# Reshaping a minibinder against Imm1

The target was the immunity protein Imm1 from Saccharothrix ecbatanensis.

Target sequence: MDHTEWETMMYVGDSEFRVTQEGPHPNHQLRVSVRPAYGFAALNYMDQEDPHLTIANSYNPIRPVPDVDLIFSGSTGTVFPRTAAISIVDARSALVEWLMTRKRPSCIQWRPYDAY

Starting binder: LIRVELEPSDPGSKYNLEVIEAEPIPGRKNAWRVRVRILLPDGSYLFADHRVYAATAEEAIEKAKLFHRIFLEN

A model of the two together, with the target as the first chain:
Amino acid sequence: MDHTEWETMMYVGDSEFRVTQEGPHPNHQLRVSVRPAYGFAALNYMDQEDPHLTIANSYNPIRPVPDVDLIFSGSTGTVFPRTAAISIVDARSALVEWLMTRKRPSCIQWRPYDAY
Amino acid sequence: LIRVELEPSDPGSKYNLEVIEAEPIPGRKNAWRVRVRILLPDGSYLFADHRVYAATAEEAIEKAKLFHRIFLEN
């Protein structure tokens, strides 16, 4: 890993939370990974109030897929699927929409999170 | 435990950003957890937890600030 590795988890402080055996967790959470030198980011959004799409990754429909790996979790060493890599411009638009609406951004595409 | 307070907004910043914590990640060399709080226009706070590689807390804090410049400033 190098100085461009970037794992960020965000929530708004007035969000609802859930209590688990591990403690309280926000019900709405945005994870962002960015590689500024490559111009790509990937997003994961968790919404505990949406049983259909509780956890989703950003989705880039353009082919070929970006040739970039983005860290999903530094503690487990996992990366986003490359289909999750979207432009920083689109990632910024999604972040701004999320901060205004507190809901999963509609300005980008999403796919269900899978552990494979 | 390292606690760092930021100066009031940098030139060009549109958000007040406060670094709440900057601490090494146990078991990982040159790895830092930087937690920030940003006051949003509606009076609520955005919390962000950045995990970055850096040689120092100061470098880690600068990487966290860069994230917010990329995504929150235009």
């Amino acid at each position: 890993m190098d100085h461009t590795e970037w794992e960020t988890m965000m929530y708004v402080g007035d969000s609802e939370f859930r209590v688990t055996q591990e403690g309280p967790h926000p019900n709405h959470q945005l994870r962002v990974s960015v590689r500024p030198a490559y111009g790509f980011a990937a997003l994961n959004y968790m919404d505990q109030e949406d049983p259909h799409l509780t956890i989703a990754n950003s989705y880039n429909p353009i082919r070929p897929v970006p040739d970039v790996d983005l860290i999903f979790s530094g503690s487990t060493g996992t990366v986003f699927p490359r289909t999750a890599a979207i432009s920083i411009v689109d990632a910024r638009s999604a972040l701004v929409e999320w901060l205004m609406t507190r809901k999963r951004p509609s300005c980008i595409q999403w796919r269900p999170y899978d552990a494979y | 435990l390292i606690r760092v307070e930021l100066e009031p907004s940098d030139p060009g910043s549109k958000y007040n950003l406060e670094v709440i914590e900057a601490e090494p990640i146990p078991g990982r060399k040159n790895a830092w957890r930087v937690r920030v709080r940003i006051l949003l226009p509606d009076g609520s706070y955005l919390f962000a937890d950045h995990r970055v590689y850096a040689a120092t807390a100061e470098e880690a804090i600068e990487k966290a600030k860069l994230f917010h410049r990329i995504f929150l400033e235009n």

All structures and effects on binding described here were computed predictions, not measurements.

## The edge of the binder's sheet

The first mutant combined V to R at position 52 with N to S at position 74. The valine, in the binder's third strand, lay against target W6, while the terminal asparagine grazed target R92. The predicted outcome was a wash, so the starting sequence remained the working design. The arginine formed a salt bridge with target E5 and hydrogen bonds nearby, but the binder's helix lost touch with W6, perhaps offsetting the gains.

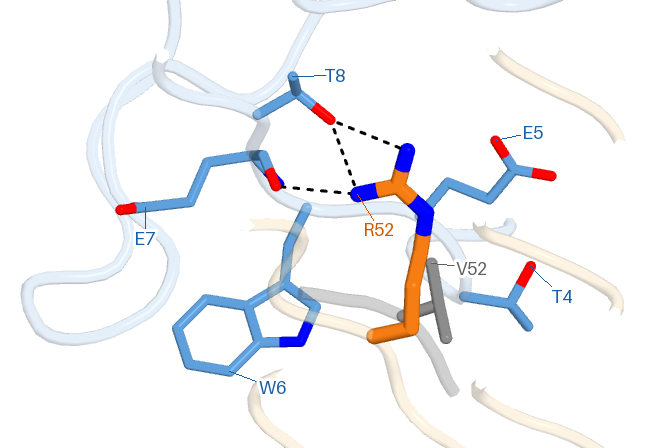
V to R at position 52 near target E5, W6, E7 and T8, with the old side chain gray, the new one orange and the target blue. Dashes in these pictures mark polar contacts in a single prediction; a bond that most other predictions lack is treated as absent in the text.

## The helix and the strand beside it

Next came V to Q at position 52, again beside target W6, and L to F at position 72, where the helix met target L95. These swaps were predicted to tighten binding, and both entered the working design. The glutamine only brushed the target, while binder I25, R28 and R51 gathered around W6. The phenylalanine reached target L99 as well as L95. Either rearrangement could have helped by burying more nonpolar surface.

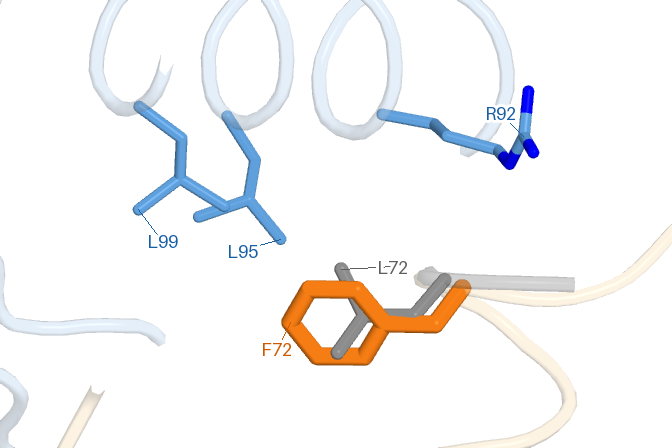
L to F at position 72, with target R92, L95 and L99.

R to H at position 51 was paired with F to D at position 71. The strand arginine had touched target W6 and made a salt bridge with E7; the helix phenylalanine had nestled among target V32, V34, A91, R92 and L95. Predicted binding was sharply reduced. Histidine kept the backbone pairing without the salt bridge, and aspartate made only a backbone hydrogen bond with R92. Putting a charge into that greasy pocket was probably costly.

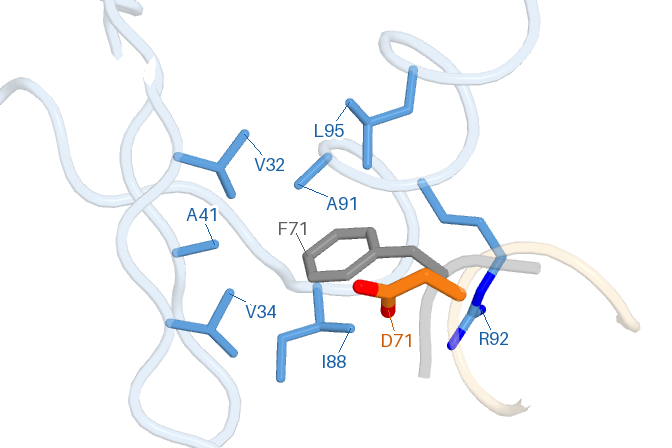
F to D at position 71, with target V32, V34, R92 and L95.

The following mutant carried L to V at position 46 and F to M at position 72. The strand leucine had contacted target M10, W98 and L99, and the phenylalanine target L95 and L99. The pair had no appreciable computed effect and was not kept. Valine held W98 and L99, while methionine only skimmed the target helix. Binder Y15 picked up L99, possibly compensating, so the ring at 72 did not look indispensable.

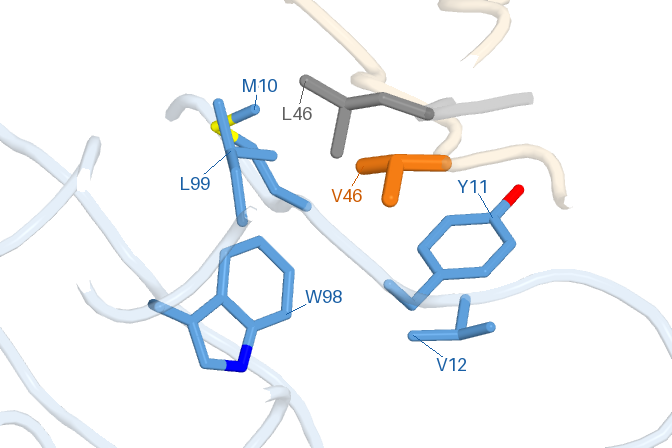
L to V at position 46, with target M10, W98 and L99.

## The paired strands

A to V at position 31 and H to T at position 50 altered a second-strand contact with target W6 and a third-strand hydrogen bond to target T8. The modelled complex bound less tightly than the working design. Both new residues kept those contacts, but binder I25 and R28 left W6, and binder A48 left target M10. The branched side chains may have disturbed their neighbours' fit.

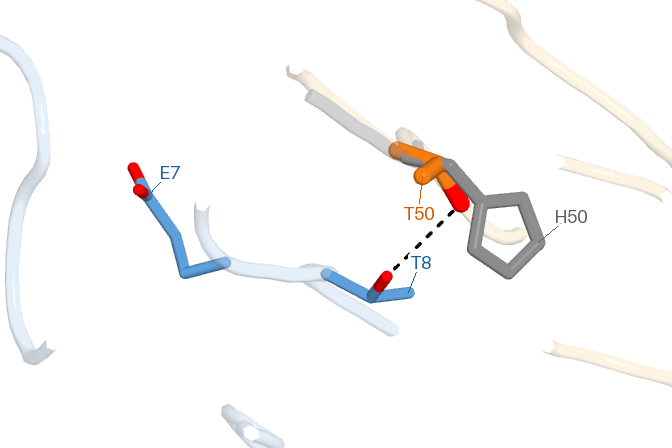
H to T at position 50, with target E7 and T8.

R to L at position 28 came with F to W at position 47. The loop arginine had touched target W6 and the backbone of G74 and S75; the phenylalanine had covered target Y11 and G13. This mutant showed essentially unchanged predicted binding. Leucine made no lasting contact, suggesting the arginine was dispensable, and tryptophan preserved both the backbone pairing and the packing with Y11.

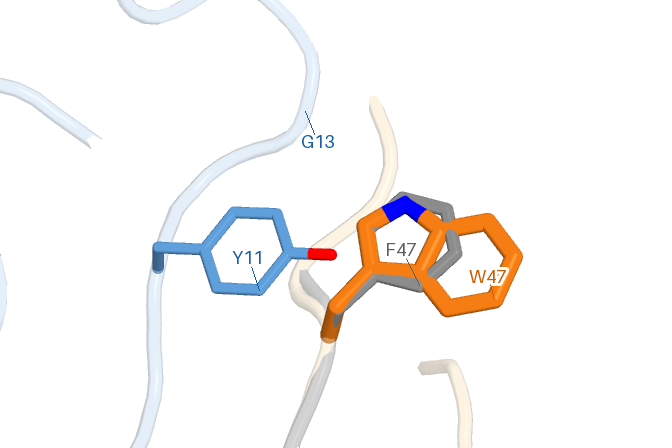
F to W at position 47, with target Y11 and G13.

## Around the target's N-terminus

K to P at position 14, in a loop, and L to E at position 66, in the helix, replaced residues that had no persistent contact with the target. The predicted outcome was a gain, and both swaps were carried forward. Glutamate lay against target M1 and hydrogen-bonded to its backbone, and binder F67 also reached M1. Securing the target's terminus plausibly helped, though the proline, still off the interface, might have stiffened its loop.

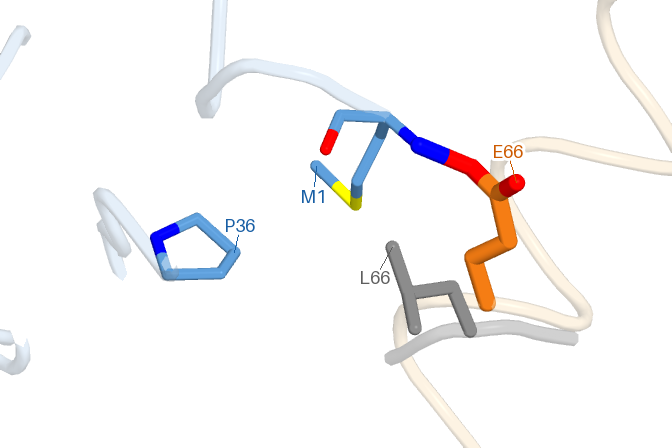
L to E at position 66, with target M1 and P36.

A to Q at position 48 and K to L at position 63 changed a strand residue resting on target M10 and a helix residue salt-bridged to target E5. Binding was expected to be no different, and the working design stood. Glutamine still touched M10, while leucine lost the target. The salt bridge may have been worth little, as is common for exposed ones.

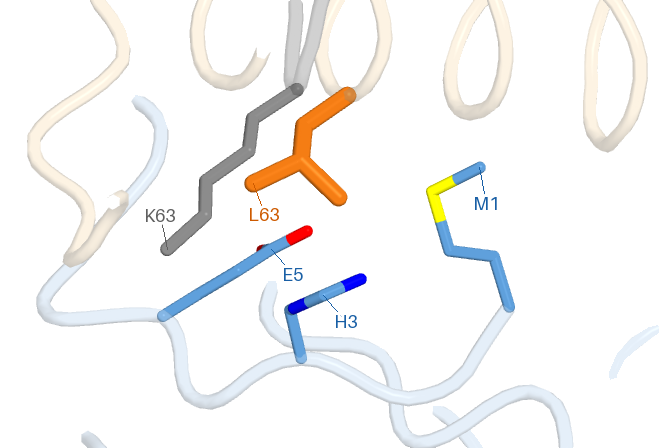
K to L at position 63, with target M1, H3 and E5.

## The hydrophobic centre

L to P at position 46 and F to S at position 72 replaced the side chains covering target M10, W98, L95 and L99. Modelled binding fell steeply. Proline touched target V12 and L99, serine made only a backbone hydrogen bond with target R92, and binder Y45 lost its backbone pairing with target G13. Since valine and methionine had been tolerated here, the likely trouble was a distorted strand, lost hydrophobic bulk, or both.

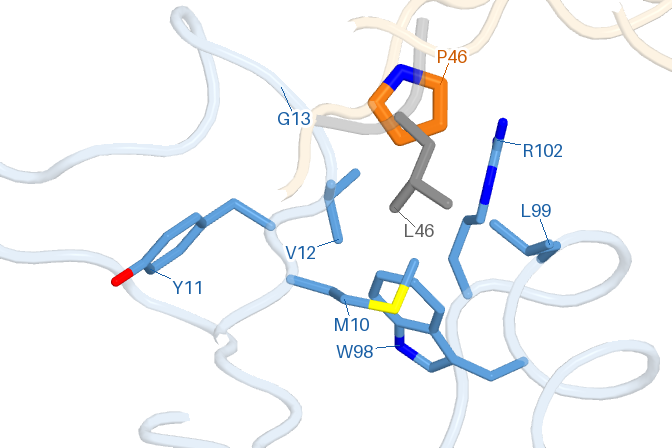
L to P at position 46, with target M10, V12, W98 and L99.

A to D at position 48, over target M10, accompanied E to D at position 73, which had a backbone hydrogen bond with target R92. The combination was computed to be unfavorable. Position 73 kept its bond. The aspartate at 48 bonded to target T8, while binder H50 lost its own bond there and binder R51 lost its salt bridge. Glutamine had fitted at 48, so charge beside M10 seemed a likelier problem than size.

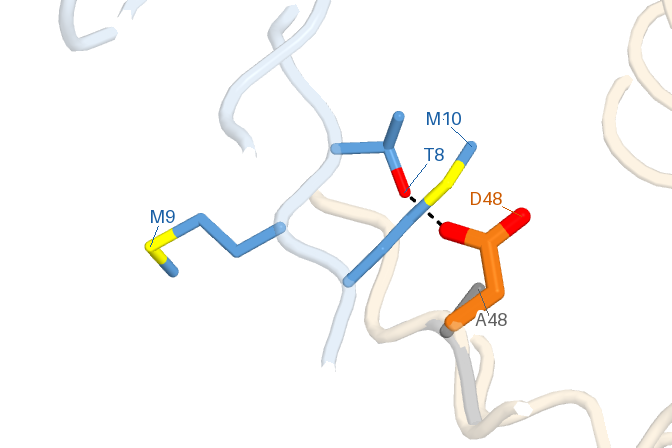
A to D at position 48, with target T8, M9 and M10.

L to V at position 46 returned, now with F to Y at position 71. The leucine had lain on target M10, W98 and L99, the phenylalanine on target V32, V34, R92 and L95. This complex was predicted to bind far less tightly. Valine kept the leucine's partners, but tyrosine touched only target V34 and I88. Given valine's earlier tolerance, the pocket probably could not accommodate the hydroxyl.

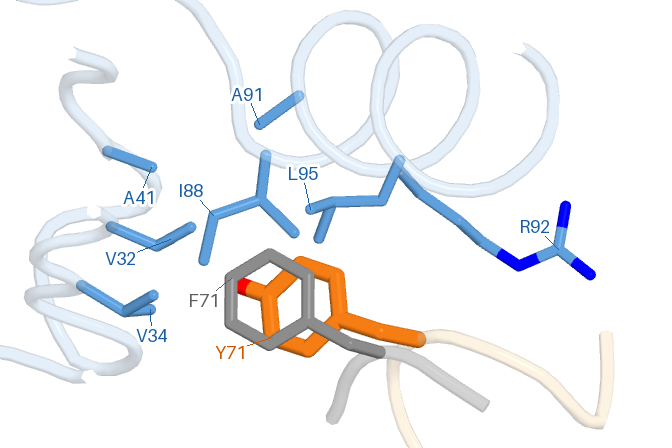
F to Y at position 71, with target V32, V34, I88 and L95.

## Along the sheet

D to Y at position 49 was tried with Y to N at position 53. The aspartate had paired with the backbone of target M9, and the old tyrosine had leaned on target E5 and W6. The mutant showed about the same computed binding. The new tyrosine kept the pairing and added target Y11, while asparagine hydrogen-bonded to W6. These gains may have balanced losses around E5.

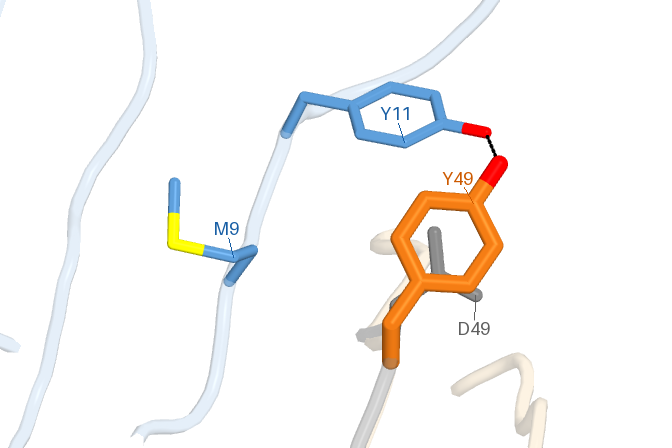
D to Y at position 49, with target M9 and Y11.

L to F at position 40 and E to K at position 66 changed a second-strand contact with target L99 and the helix's hold on target M1. The predicted outcome was a large loss. Both residues still touched their partners, but the hydrogen bond to M1 disappeared, as did the salt bridge from binder D42 to target R102. Lysine may have suited the positively charged N-terminus poorly, and the larger ring may have displaced the D42 loop.

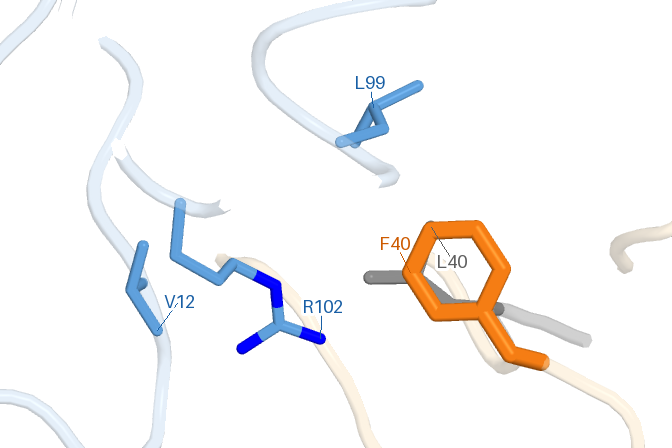
L to F at position 40, with target V12, L99 and R102.

## Facing the target's helix

R to M at position 51 and F to I at position 71 revisited the salt bridge to target E7 and the pocket around target V32, V34 and L95. The swaps were expected to weaken binding. Methionine retained the packing and backbone pairing but lacked the charge; isoleucine reached V34 and L95 but missed V32. Hydrophobicity alone seemed insufficient at 71, although the missing salt bridge could have contributed.

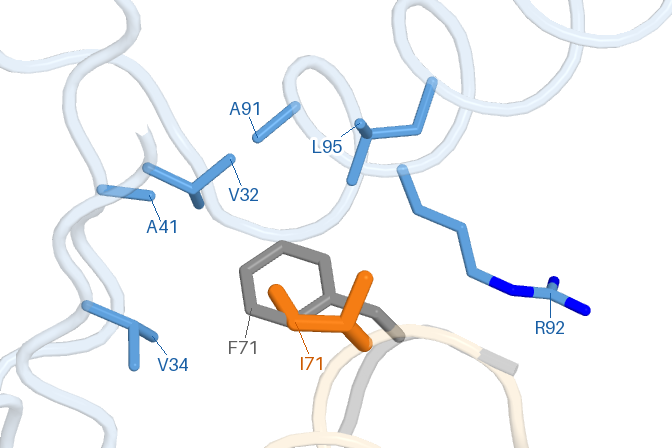
F to I at position 71, with target V32, V34 and L95.

L to F at position 40, beside target L99, was then combined with E to I at position 73, the site of a backbone hydrogen bond with target R92. Predicted binding was reduced. Phenylalanine stayed on L99, isoleucine made no stable contact, and binder D42 and S44 both released target R102. The D42 salt bridge had now broken in both mutants with this phenylalanine, suggesting crowding.

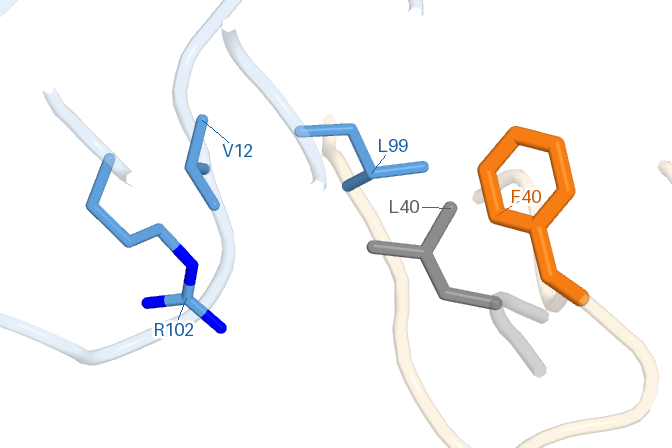
L to F at position 40, shown with target V12, L99 and R102.

L to E at position 46 and R to E at position 69 replaced the leucine on target M10, W98 and L99 and a helix arginine that grazed target R92. The pair was modelled as unfavorable. The binder shifted: its E46 formed a salt bridge with target R102 and abandoned M10 and W98, its E69 made no lasting contact, and packing around target W6 loosened. The charge at 46 probably found a partner at the expense of the hydrophobic fit.

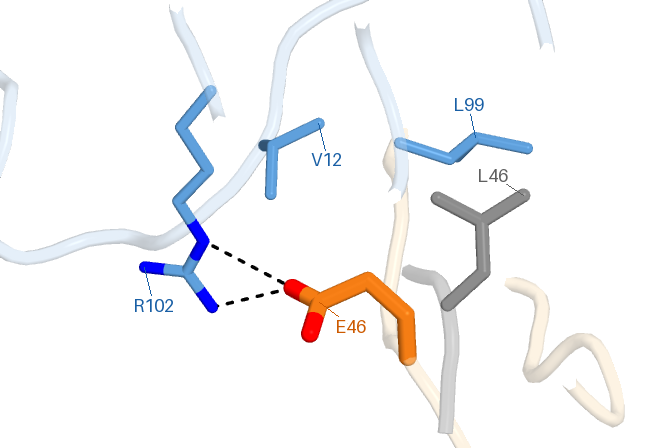
L to E at position 46, with the old binder laid onto the new pose beside target V12, L99 and R102.

## The rim at target E5

Y to F at position 53 and K to S at position 63 changed the ring against target E5 and W6 and the lysine paired with E5. The complex was predicted to bind less tightly than the working design. Neither new residue held the target, binder R51 lost its salt bridge, and binder E66 no longer nestled against target M1. Each position had tolerated a different swap, so losing both contacts together may have loosened this rim.

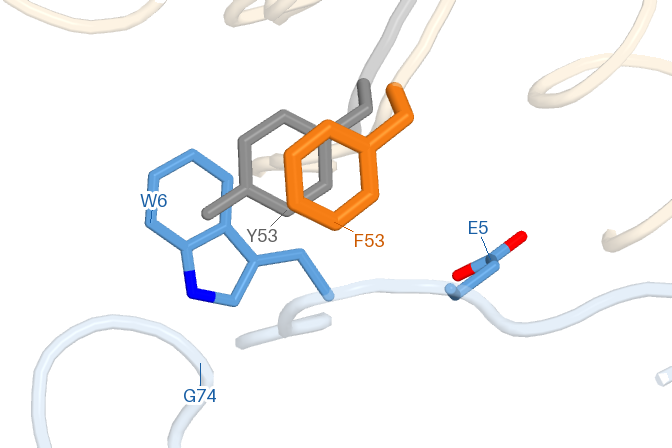
Y to F at position 53, with target E5, W6 and G74.

## The whole interface

The best design carried V to Q at position 52, L to F at position 72, K to P at position 14 and L to E at position 66. Its predicted binding was far better than the starting binder's, and its interface was modelled with confidence.

Final binder: LIRVELEPSDPGSPYNLEVIEAEPIPGRKNAWRVRVRILLPDGSYLFADHRQYAATAEEAIEKAKEFHRIFFEN

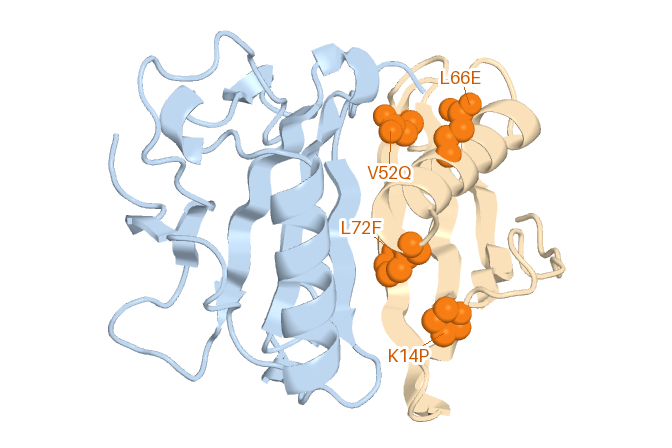
The final complex, with the target pale blue, the binder pale orange and side chains that differ from the start as orange spheres.

The predictions favored a binder strand, positions 45 to 51, paired backbone to backbone with target E7 to G13 and backed by a hydrophobic core. In that core they favored phenylalanine at 71, alongside binder F67, with leucine or valine at 46, leucine at 40, an uncharged residue at 48 and a large nonpolar one at 72. At the edges, the preferred design had binder E66 at target M1, binder R51 at target E7, binder H50 at target T8 and binder D42 at target R102, with a close fit around target W6.

The predictions argued against aspartate, tyrosine or isoleucine at 71, proline or glutamate at 46, aspartate at 48, extra bulk at 40, lysine at 66, serine at 72, and giving up the contacts at 53 and 63 together. Because the swaps always came in pairs, each single-position preference remained an inference.